User: The target is Transfer Agent from Rhizobiaceae, possibly a single domain of it: MANSNRGSVSLKAGDKEYTLSFSVNALCELEDAFGMPIQKIGSIFNDAENITVKDVRKLICAALHDHHPEVEINEAGKIATDAGLPSCMEKIGKAFQLAFPEARGNANPRIARSSAR
The starting binder is a 92-residue minibinder: SAIEDFLSGFIHGILAYLIIRAAEDEDEDDEDEMLEKIVEKIENFIDDEKDVFKNFDVTIEVDEDDNSITLTISDKKSGKELEFYVEFDKDQ

Predicted starting complex, target first:
């Protein structure tokens, strides 16, 4: 039995705070939004000159839906603007860092954990 | 930079996810062979996405005695490191 206790990250946008996290469903949402497998999406962001507000809006929208399922893409864009794009990118990255489900396969993994140094 | 913070976190999360998923998909009773196949999948992903990884150093450490994998991602510019550690049961 897995109790999904995924880490979450707080994003402050104006006077409001939002909770960001990535579930498997959120990853699927990103694949749909970008039209490519999750492992390919990083290539969009390997050059800062090519990153668009539309790209960031897609990321933040997917990250919001785990705890704020009613947020639509246009509202996600406003939240990203209010929080600031650099803050959004930093927090989304941390949400990815913390977003790993415990897995079960042919071996029984103990506890997976991550740390920043 | 905010973009490098995003990429390091993104890469870390995706690699951790791939490790966990690969462990779930492997129908291998031998833990050493399971670990080798997991490492192979990670290495193939890094090779396939080398432009994404151009500014990062990735270290994969396998400890067969502990039946564990440690993944370290270092940002070449900032020196910031992210680490993911997983240990699998030996009594499968």
């Amino acid at each position: 039995m897995a109790n999904s206790n995924r880490g979450s990250v707080s994003l402050k946008a104006g006077d409001k705070e939002y909770t960001l996290s990535f579930s498997v469903n959120a990853l699927c949402e990103l694949e749909d939004a970008f039209g490519m497998p999750i492992q390919k999406i990083g290539s969009i962001f390997n050059d800062a000159e090519n990153i668009t507000v539309k790209d960031v809006r897609k990321l933040i929208c997917a990250a919001l839906h785990d705890h704020h399922p009613e947020v639509e893409i246009n509202e996600a864009g406003k939240i990203a603007t209010d929080a600031g794009l650099p803050s959004c990118m930093e927090k989304i990255g941390k949400a990815f860092q913390l977003a790993f489900p415990e897995a079960r396969g042919n071996a029984n993994p103990r506890i997976a954990r991550s740390s920043a140094r | 930079s905010a973009i490098e913070d995003f990429l390091s976190g993104f890469i870390h999360g995706i690699l951790a996810y791939l490790i966990i998923r690969a462990a779930e998909d492997e129908d291998e009773d031998d833990e050493d062979e399971m670990l080798e196949k997991i490492v192979e999948k990670i290495e193939n992903f890094i090779d396939d996405e080398k432009d994404v990884f151009k500014n990062f150093d990735v270290t994969i450490e396998v400890d067969e005695d502990d039946n564990s994998i440690t993944l370290t991602i270092s940002d070449k510019k900032s020196g910031k490191e992210l680490e993911f550690y997983v240990e699998f049961d030996k009594d499968q």
Where does the binder sit?

Expert: Its first helix lies on a largely nonpolar surface of the target. Binder Phe6 and Phe10 are central there, meeting target Ile41, Phe45, Leu59, Met89, Ile92 and Phe96. Binder strand 3, residues 81 to 87, pairs backbone to backbone with the target's tail, Arg110 to Arg117. Between these regions, binder Glu49 forms a salt bridge with target Lys40, and binder Val52 rests on target Gly42 and Ser43. Structures and outcomes alike are computed, not measured: each effect comes from comparing how a structure prediction model rates the interfaces.

User: Start with the loop. What is the impact of Glu49Gln on the binding strength of this binder?

Expert: Predicted binding strength decreases. Glu49 pairs with target Lys40; Gln49 only grazes Gln39, Lys40 and Ser43. The likely reason is charge, since Gln is similar in size but neutral and cannot form the salt bridge. Elsewhere, binder His12 loses a hydrogen bond to the backbone of target Gln97. The parent sequence keeps Glu49.

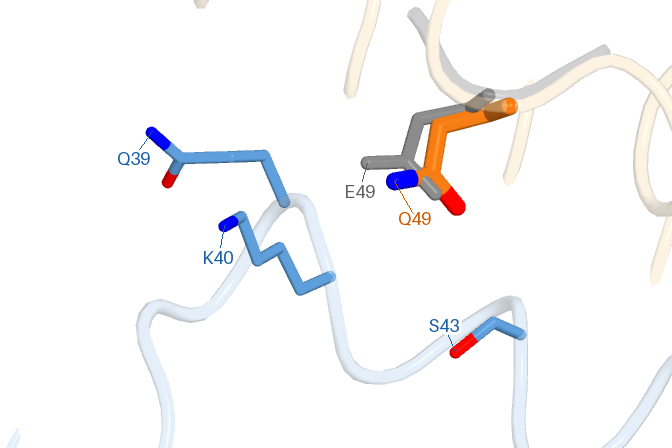
Close-up of Glu49Gln, old side chain gray and new one orange, with target Gln39, Lys40 and Ser43 in blue. The close-ups each come from a single predicted structure, whose polar contacts are dashed; a bond that most other predictions lack is treated as absent in the text.

User: Would Tyr17Pro together with Val52Leu strengthen how the binder grips the target?

Expert: No, the pair is predicted to weaken the grip. Tyr17, in helix 1, has no steady target contact before or after. In helix 3, Leu52 keeps Gly42 but loses Ser43, while its backbone gains a hydrogen bond to target Asn46. Proline tends to disrupt helices, so Tyr17Pro may be the costly half, but this round cannot separate the two. Neither is carried forward.

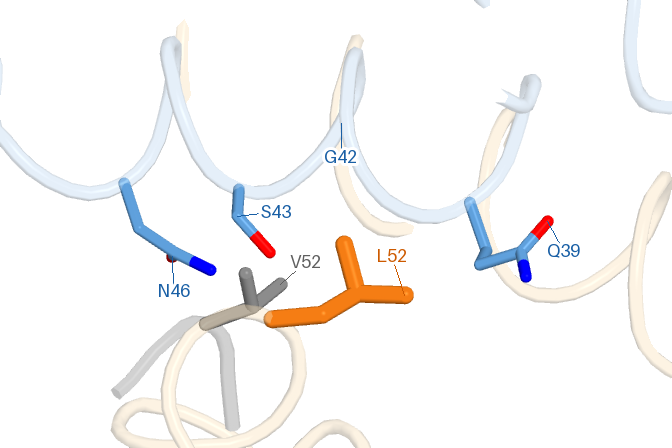
Close-up of Val52Leu, with target Gln39, Gly42, Ser43 and Asn46.

User: Is the Glu28Gly variant a poorer binder of the target than the parent sequence?

Expert: No, it is predicted to be an equivalent binder. Glu28 sits in a loop and merely brushes target Asn106; Gly28 touches nothing steadily. With so little contact at stake, a neutral result is unsurprising. Binder Tyr17 now rests on target Ile38, with no visible benefit. The parent sequence stays as it was.

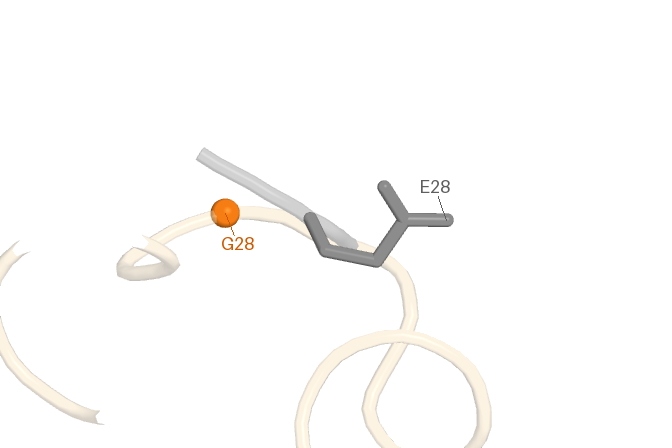
Close-up of Glu28Gly, with the old binder laid onto the new pose; no target residue is close enough to be drawn.

User: In the computational model, does Thr70Asp tighten or loosen the complex with the target?

Expert: It tightens the modelled complex. Yet residue 70, in binder strand 2, has no steady target contact as either Thr or Asp. The one recorded gain is Tyr17 against target Ile38, which also appears with Glu28Gly, where nothing improves. The contacts therefore don't explain this result. Asp70 joins the parent sequence.

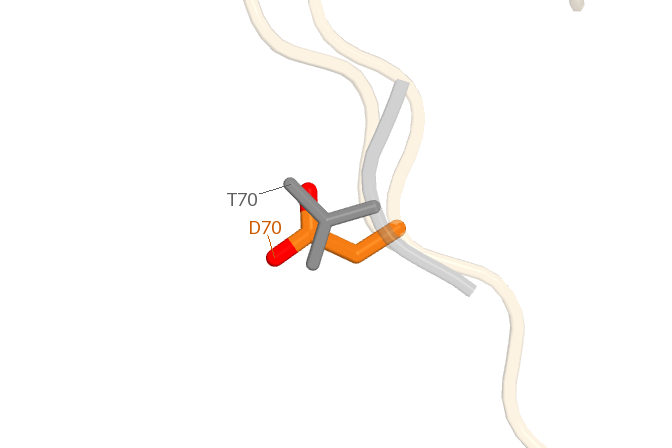
Close-up of Thr70Asp; no target residue is close enough to be drawn.

User: Back to helix 3. If we swap in the Val52Phe variant, does the binder hold onto the target any differently?

Expert: Yes, it is predicted to lose hold, by a large margin. Val52 sits against target Gly42 and Ser43; with Phe52, the model no longer places the binder with confidence. A plausible reason is size: the bulky aromatic ring may not fit where Val does. Val52 stays.

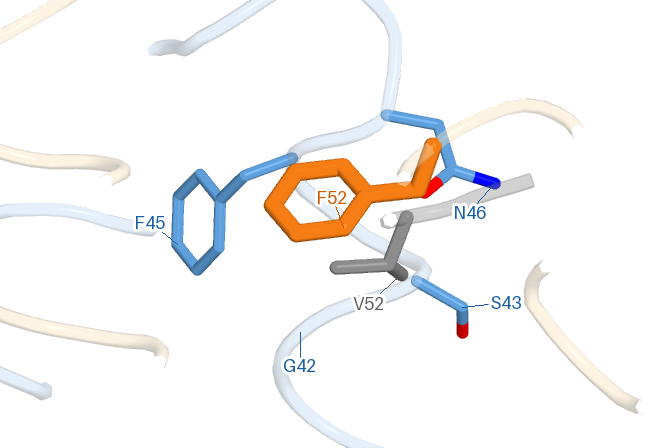
Close-up of Val52Phe, with target Gly42, Ser43, Phe45 and Asn46.

User: What is the impact of Gly13Met plus Tyr17Lys, both in helix 1, on binding strength?

Expert: Predicted binding strength increases. Gly13 only skims target Phe96 and Phe100, whereas Met13 packs against Leu27 and Phe96. Residue 17 goes the other way: Tyr17 packs on Leu27, Ile38 and Phe100, while Lys17 makes only light contact. Nearby, binder Glu24 gains a hydrogen bond to the backbone of target Asn106. Met13's added nonpolar surface may help, but the two substitutions are untested apart. Both enter the parent sequence.

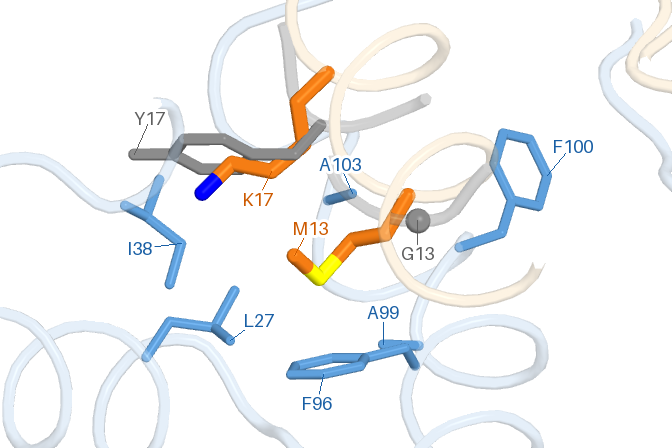
Close-up of Gly13Met and Tyr17Lys, with target Leu27, Ile38, Phe96, Ala99, Phe100 and Ala103.

User: Would Lys54Arg strengthen how the binder grips the target?

Expert: No, predicted binding stays roughly where it was. Lys54, in helix 3, lightly touches target Asn46; Arg54 makes a side-chain hydrogen bond to that residue's backbone. Meanwhile Glu24 loses its hydrogen bond to the Asn106 backbone and its packing on Asn106 and Ala107. Gain and loss may simply offset each other. Lys54 remains.

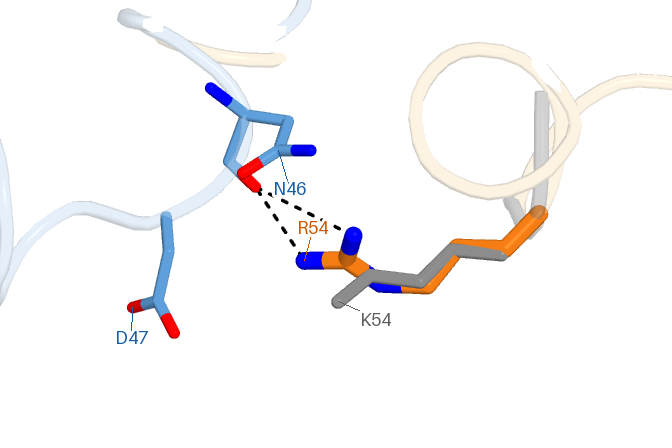
Close-up of Lys54Arg, with target Asn46 and Asp47.

User: Is the variant with Phe45Trp and Phe84Ala a poorer binder than the parent sequence?

Expert: Yes, a poorer binder by prediction. In helix 2, Trp45 still packs on target Gln39 and adds a hydrogen bond to its backbone. In strand 3, Phe84 packs on target Phe100 and Ala112, while Ala84 reaches nothing steadily. The lost aromatic surface at 84 is the likelier cause, though the round doesn't isolate it. Both Phe residues stay.

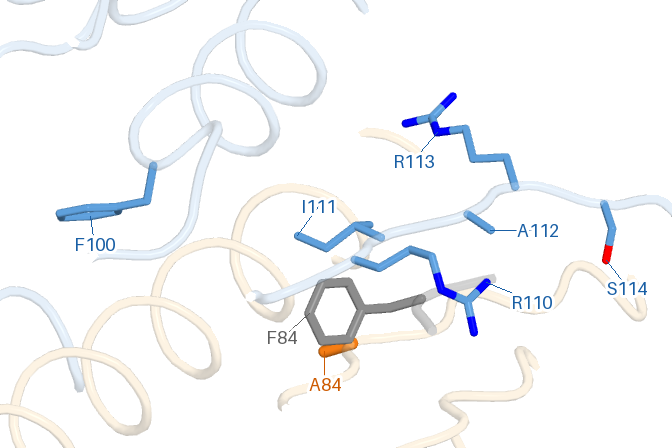
Close-up of Phe84Ala, with target Phe100, Arg110, Ile111, Ala112, Arg113 and Ser114.

User: In the model, does Gly9Lys in helix 1 tighten or loosen the complex?

Expert: It loosens the predicted complex severely, to the point that no dependable pose remains. Gly9 lies close to target Gly93, Phe96 and Gln97. Lys puts a long, charged side chain where there was none, and there is probably no room for it. Gly9 is retained.

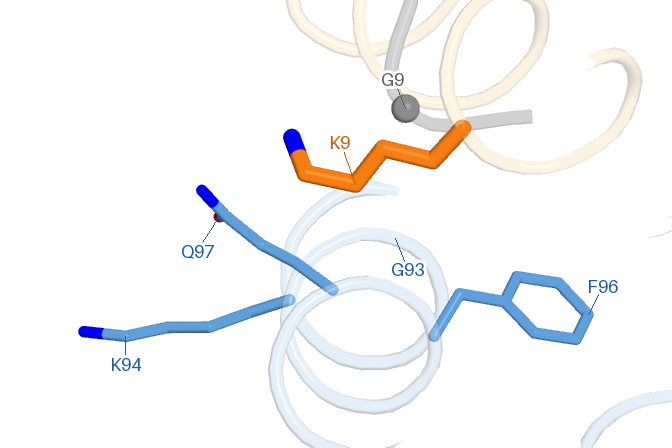
Close-up of Gly9Lys, with target Gly93, Lys94, Phe96 and Gln97.

User: If we swap in the Glu49Ala variant, does the binder hold on any differently?

Expert: Yes, it is predicted to lose hold. Ala49 has no steady contact, so the salt bridge to target Lys40 is gone. The pose also shifts: His12 gains a hydrogen bond to the Gln97 backbone, but Glu24 loses its link to Asn106. Like Gln, Ala lacks the negative charge, which fits the idea that charge matters here. Glu49 stays.

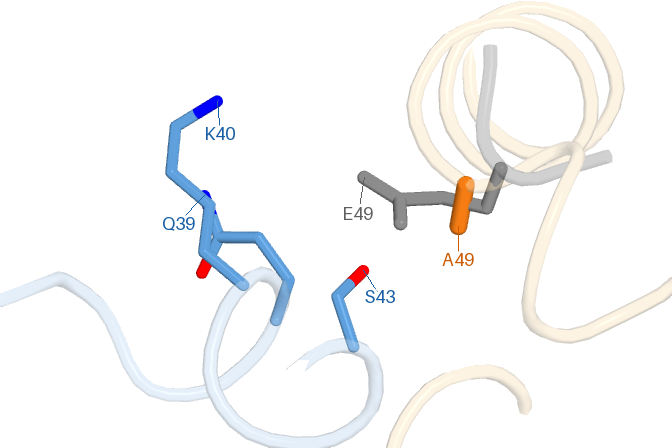
Close-up of Glu49Ala, with target Gln39, Lys40 and Ser43.

User: What do Leu7Ile and Val86Ile together do to binding strength?

Expert: Predicted binding strength falls sharply. In helix 1, Ile7 packs on target Phe45, where Leu7 made only light contacts. In strand 3, Val86 packs on target Pro109 and Ala112, but Ile86 moves to Ile111. Phe10 also loses Ile41. These are modest changes between similar nonpolar side chains, so the contacts don't account for so large a drop, nor show which substitution causes it. Leu7 and Val86 stay.

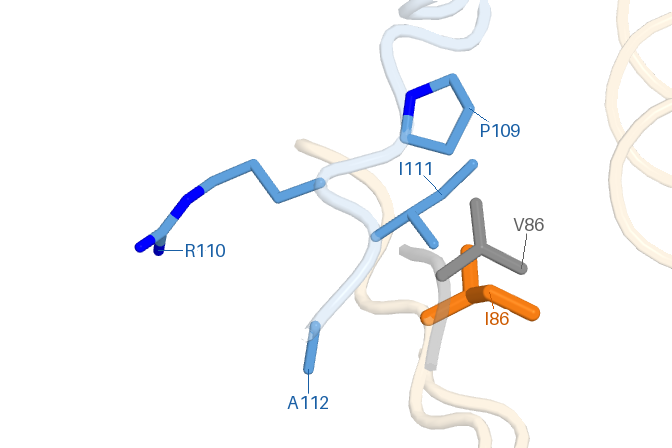
Close-up of Val86Ile, with target Pro109, Arg110, Ile111 and Ala112.

User: Would Val52Ile strengthen the grip?

Expert: Yes, it is predicted to strengthen binding. Ile52 keeps Val52's packing on target Gly42 and Ser43, and Glu24 trades its hydrogen bond to the Asn106 backbone for one to the Arg104 backbone. Ile is slightly larger and equally nonpolar, so it may fill the spot a little better. Ile52 joins the parent sequence.

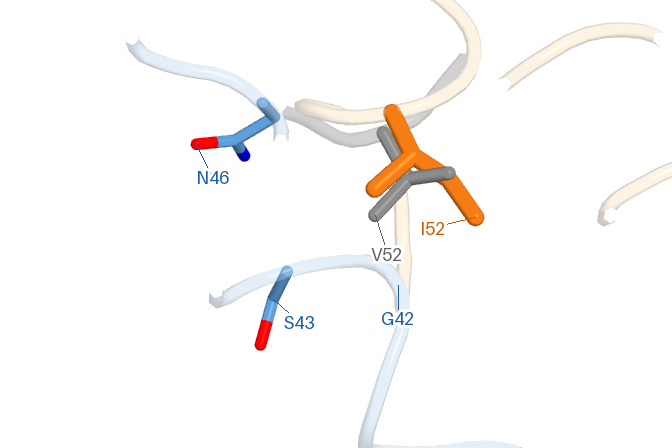
Close-up of Val52Ile, with target Gly42, Ser43 and Asn46.

User: Is the Ile3Leu variant a poorer binder than the parent sequence?

Expert: No, an equivalent one by prediction. Near the start of helix 1, Ile3 packs on target Ala48 and Ile51; Leu3 packs on Phe45 and Ala48. One nonpolar side chain of the same size replaces another, which plausibly explains the tie. Ile3 remains.

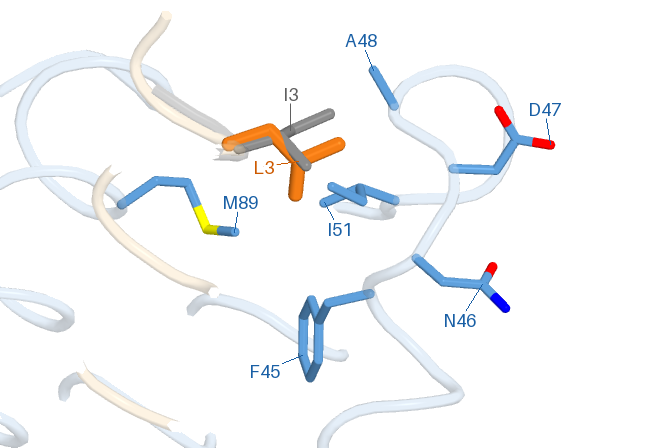
Close-up of Ile3Leu, with target Phe45, Asn46, Asp47, Ala48, Ile51 and Met89.

User: In the model, do Ala16Ser and Lys17Arg tighten or loosen the complex?

Expert: They tighten the predicted complex. Ser16 still packs on target Pro101, as Ala16 does. Lys17 barely meets Ile38 and Pro101, while Arg17 packs on Leu27. Arg's larger side chain may make better use of this spot, but the substitutions come together, so the credit is shared. Both enter the parent sequence.

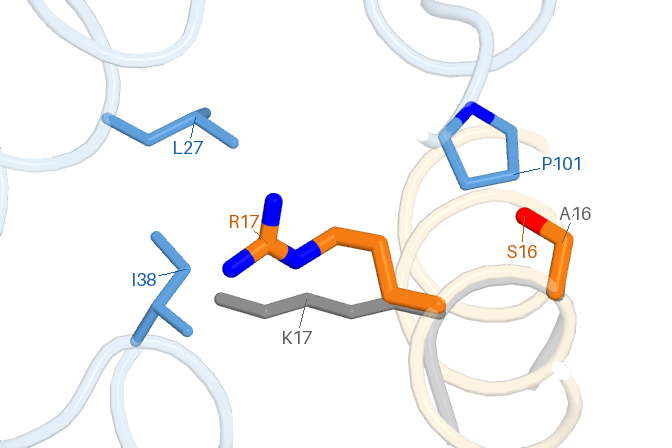
Close-up of Ala16Ser and Lys17Arg, with target Leu27, Ile38 and Pro101.

User: If we swap in Ile20Trp and Ile52Phe together, does the binder hold on any differently?

Expert: Yes, it is predicted to lose hold badly. In helix 1, Trp20 gains Phe100, Arg104 and Asn108 and keeps Pro109, but drops Pro101 and Ala103. Phe52 leaves Ser43 for Gly42 and Asn46, and Glu24 loses its hydrogen bond to the Arg104 backbone. Phe52 is a suspect, since Val52Phe alone does great harm, but Trp20's share is unknown. Neither is kept.

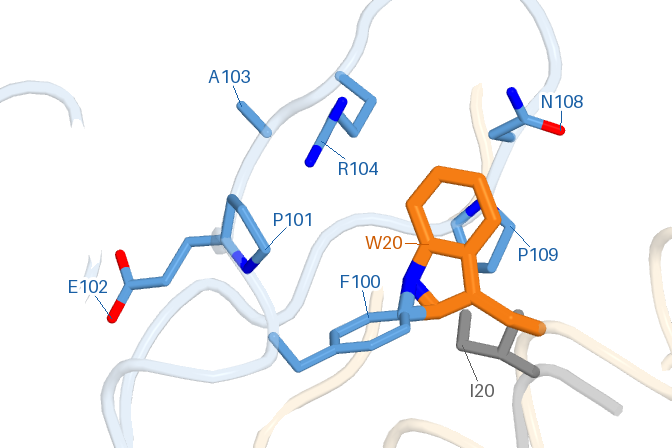
Close-up of Ile20Trp, with target Phe100, Pro101, Glu102, Ala103, Arg104, Asn108 and Pro109.

User: And the impact of Leu7Gln with Ile52Phe?

Expert: Predicted binding strength decreases, by a large margin. Leu7 packs on target Gly42; Gln7 only brushes Phe45 and Asn46. Phe52 packs on Gly42 but loses Ser43, and the pose shifts, costing Phe10 its contact with Ile38. A polar side chain at 7 and a bulky ring at 52 both look unfavorable, but their effects aren't separated. The parent sequence is unchanged.

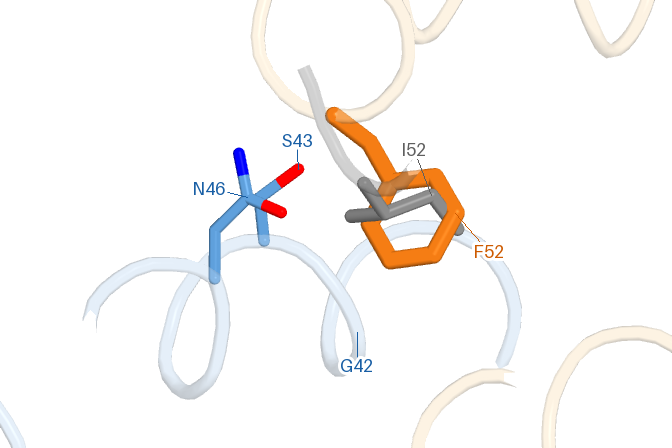
Close-up of Ile52Phe, with target Gly42, Ser43 and Asn46.

User: Which design comes out best, and what does this target want from a binder?

Expert: The best is the parent sequence after Ala16Ser and Lys17Arg. It carries Gly13Met, Ala16Ser, Tyr17Arg, Val52Ile and Thr70Asp, and is predicted to bind far better than the start: SAIEDFLSGFIHMILSRLIIRAAEDEDEDDEDEMLEKIVEKIENFIDDEKDIFKNFDVTIEVDEDDNSIDLTISDKKSGKELEFYVEFDKDQ

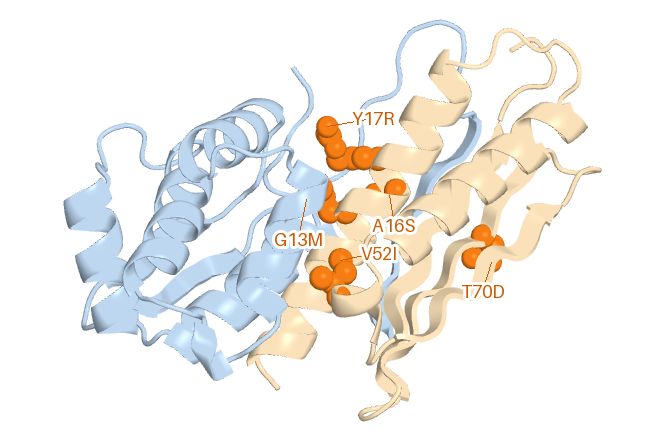
The whole final complex, target pale blue and binder pale orange, with the side chains that differ from the start as orange spheres.

The predictions favor a nonpolar face on helix 1. Phe6 and Phe10 fill the surface around target Ile41, Phe45 and Phe96, Met13 adds contact with Leu27, Ile38 and Phe96, and position 3 accepts Ile or Leu. Keep Gly9 small, and keep Leu7, since both variants that change it do poorly, though always alongside another substitution.

Position 49 needs a negative charge facing target Lys40; neutral Gln and Ala both lose out. Position 52 favors Ile over Val, and Phe is best avoided. Leu there is unproven, having been tried only with Tyr17Pro. Position 17 does well as Lys and better as Arg, though each arrives with a partner.

In strand 3, keep the backbone pairing with the target's tail, and probably Phe84 and Val86 too. Asp70 helps for reasons the contacts don't show. Whether any of these designs really binds remains unknown.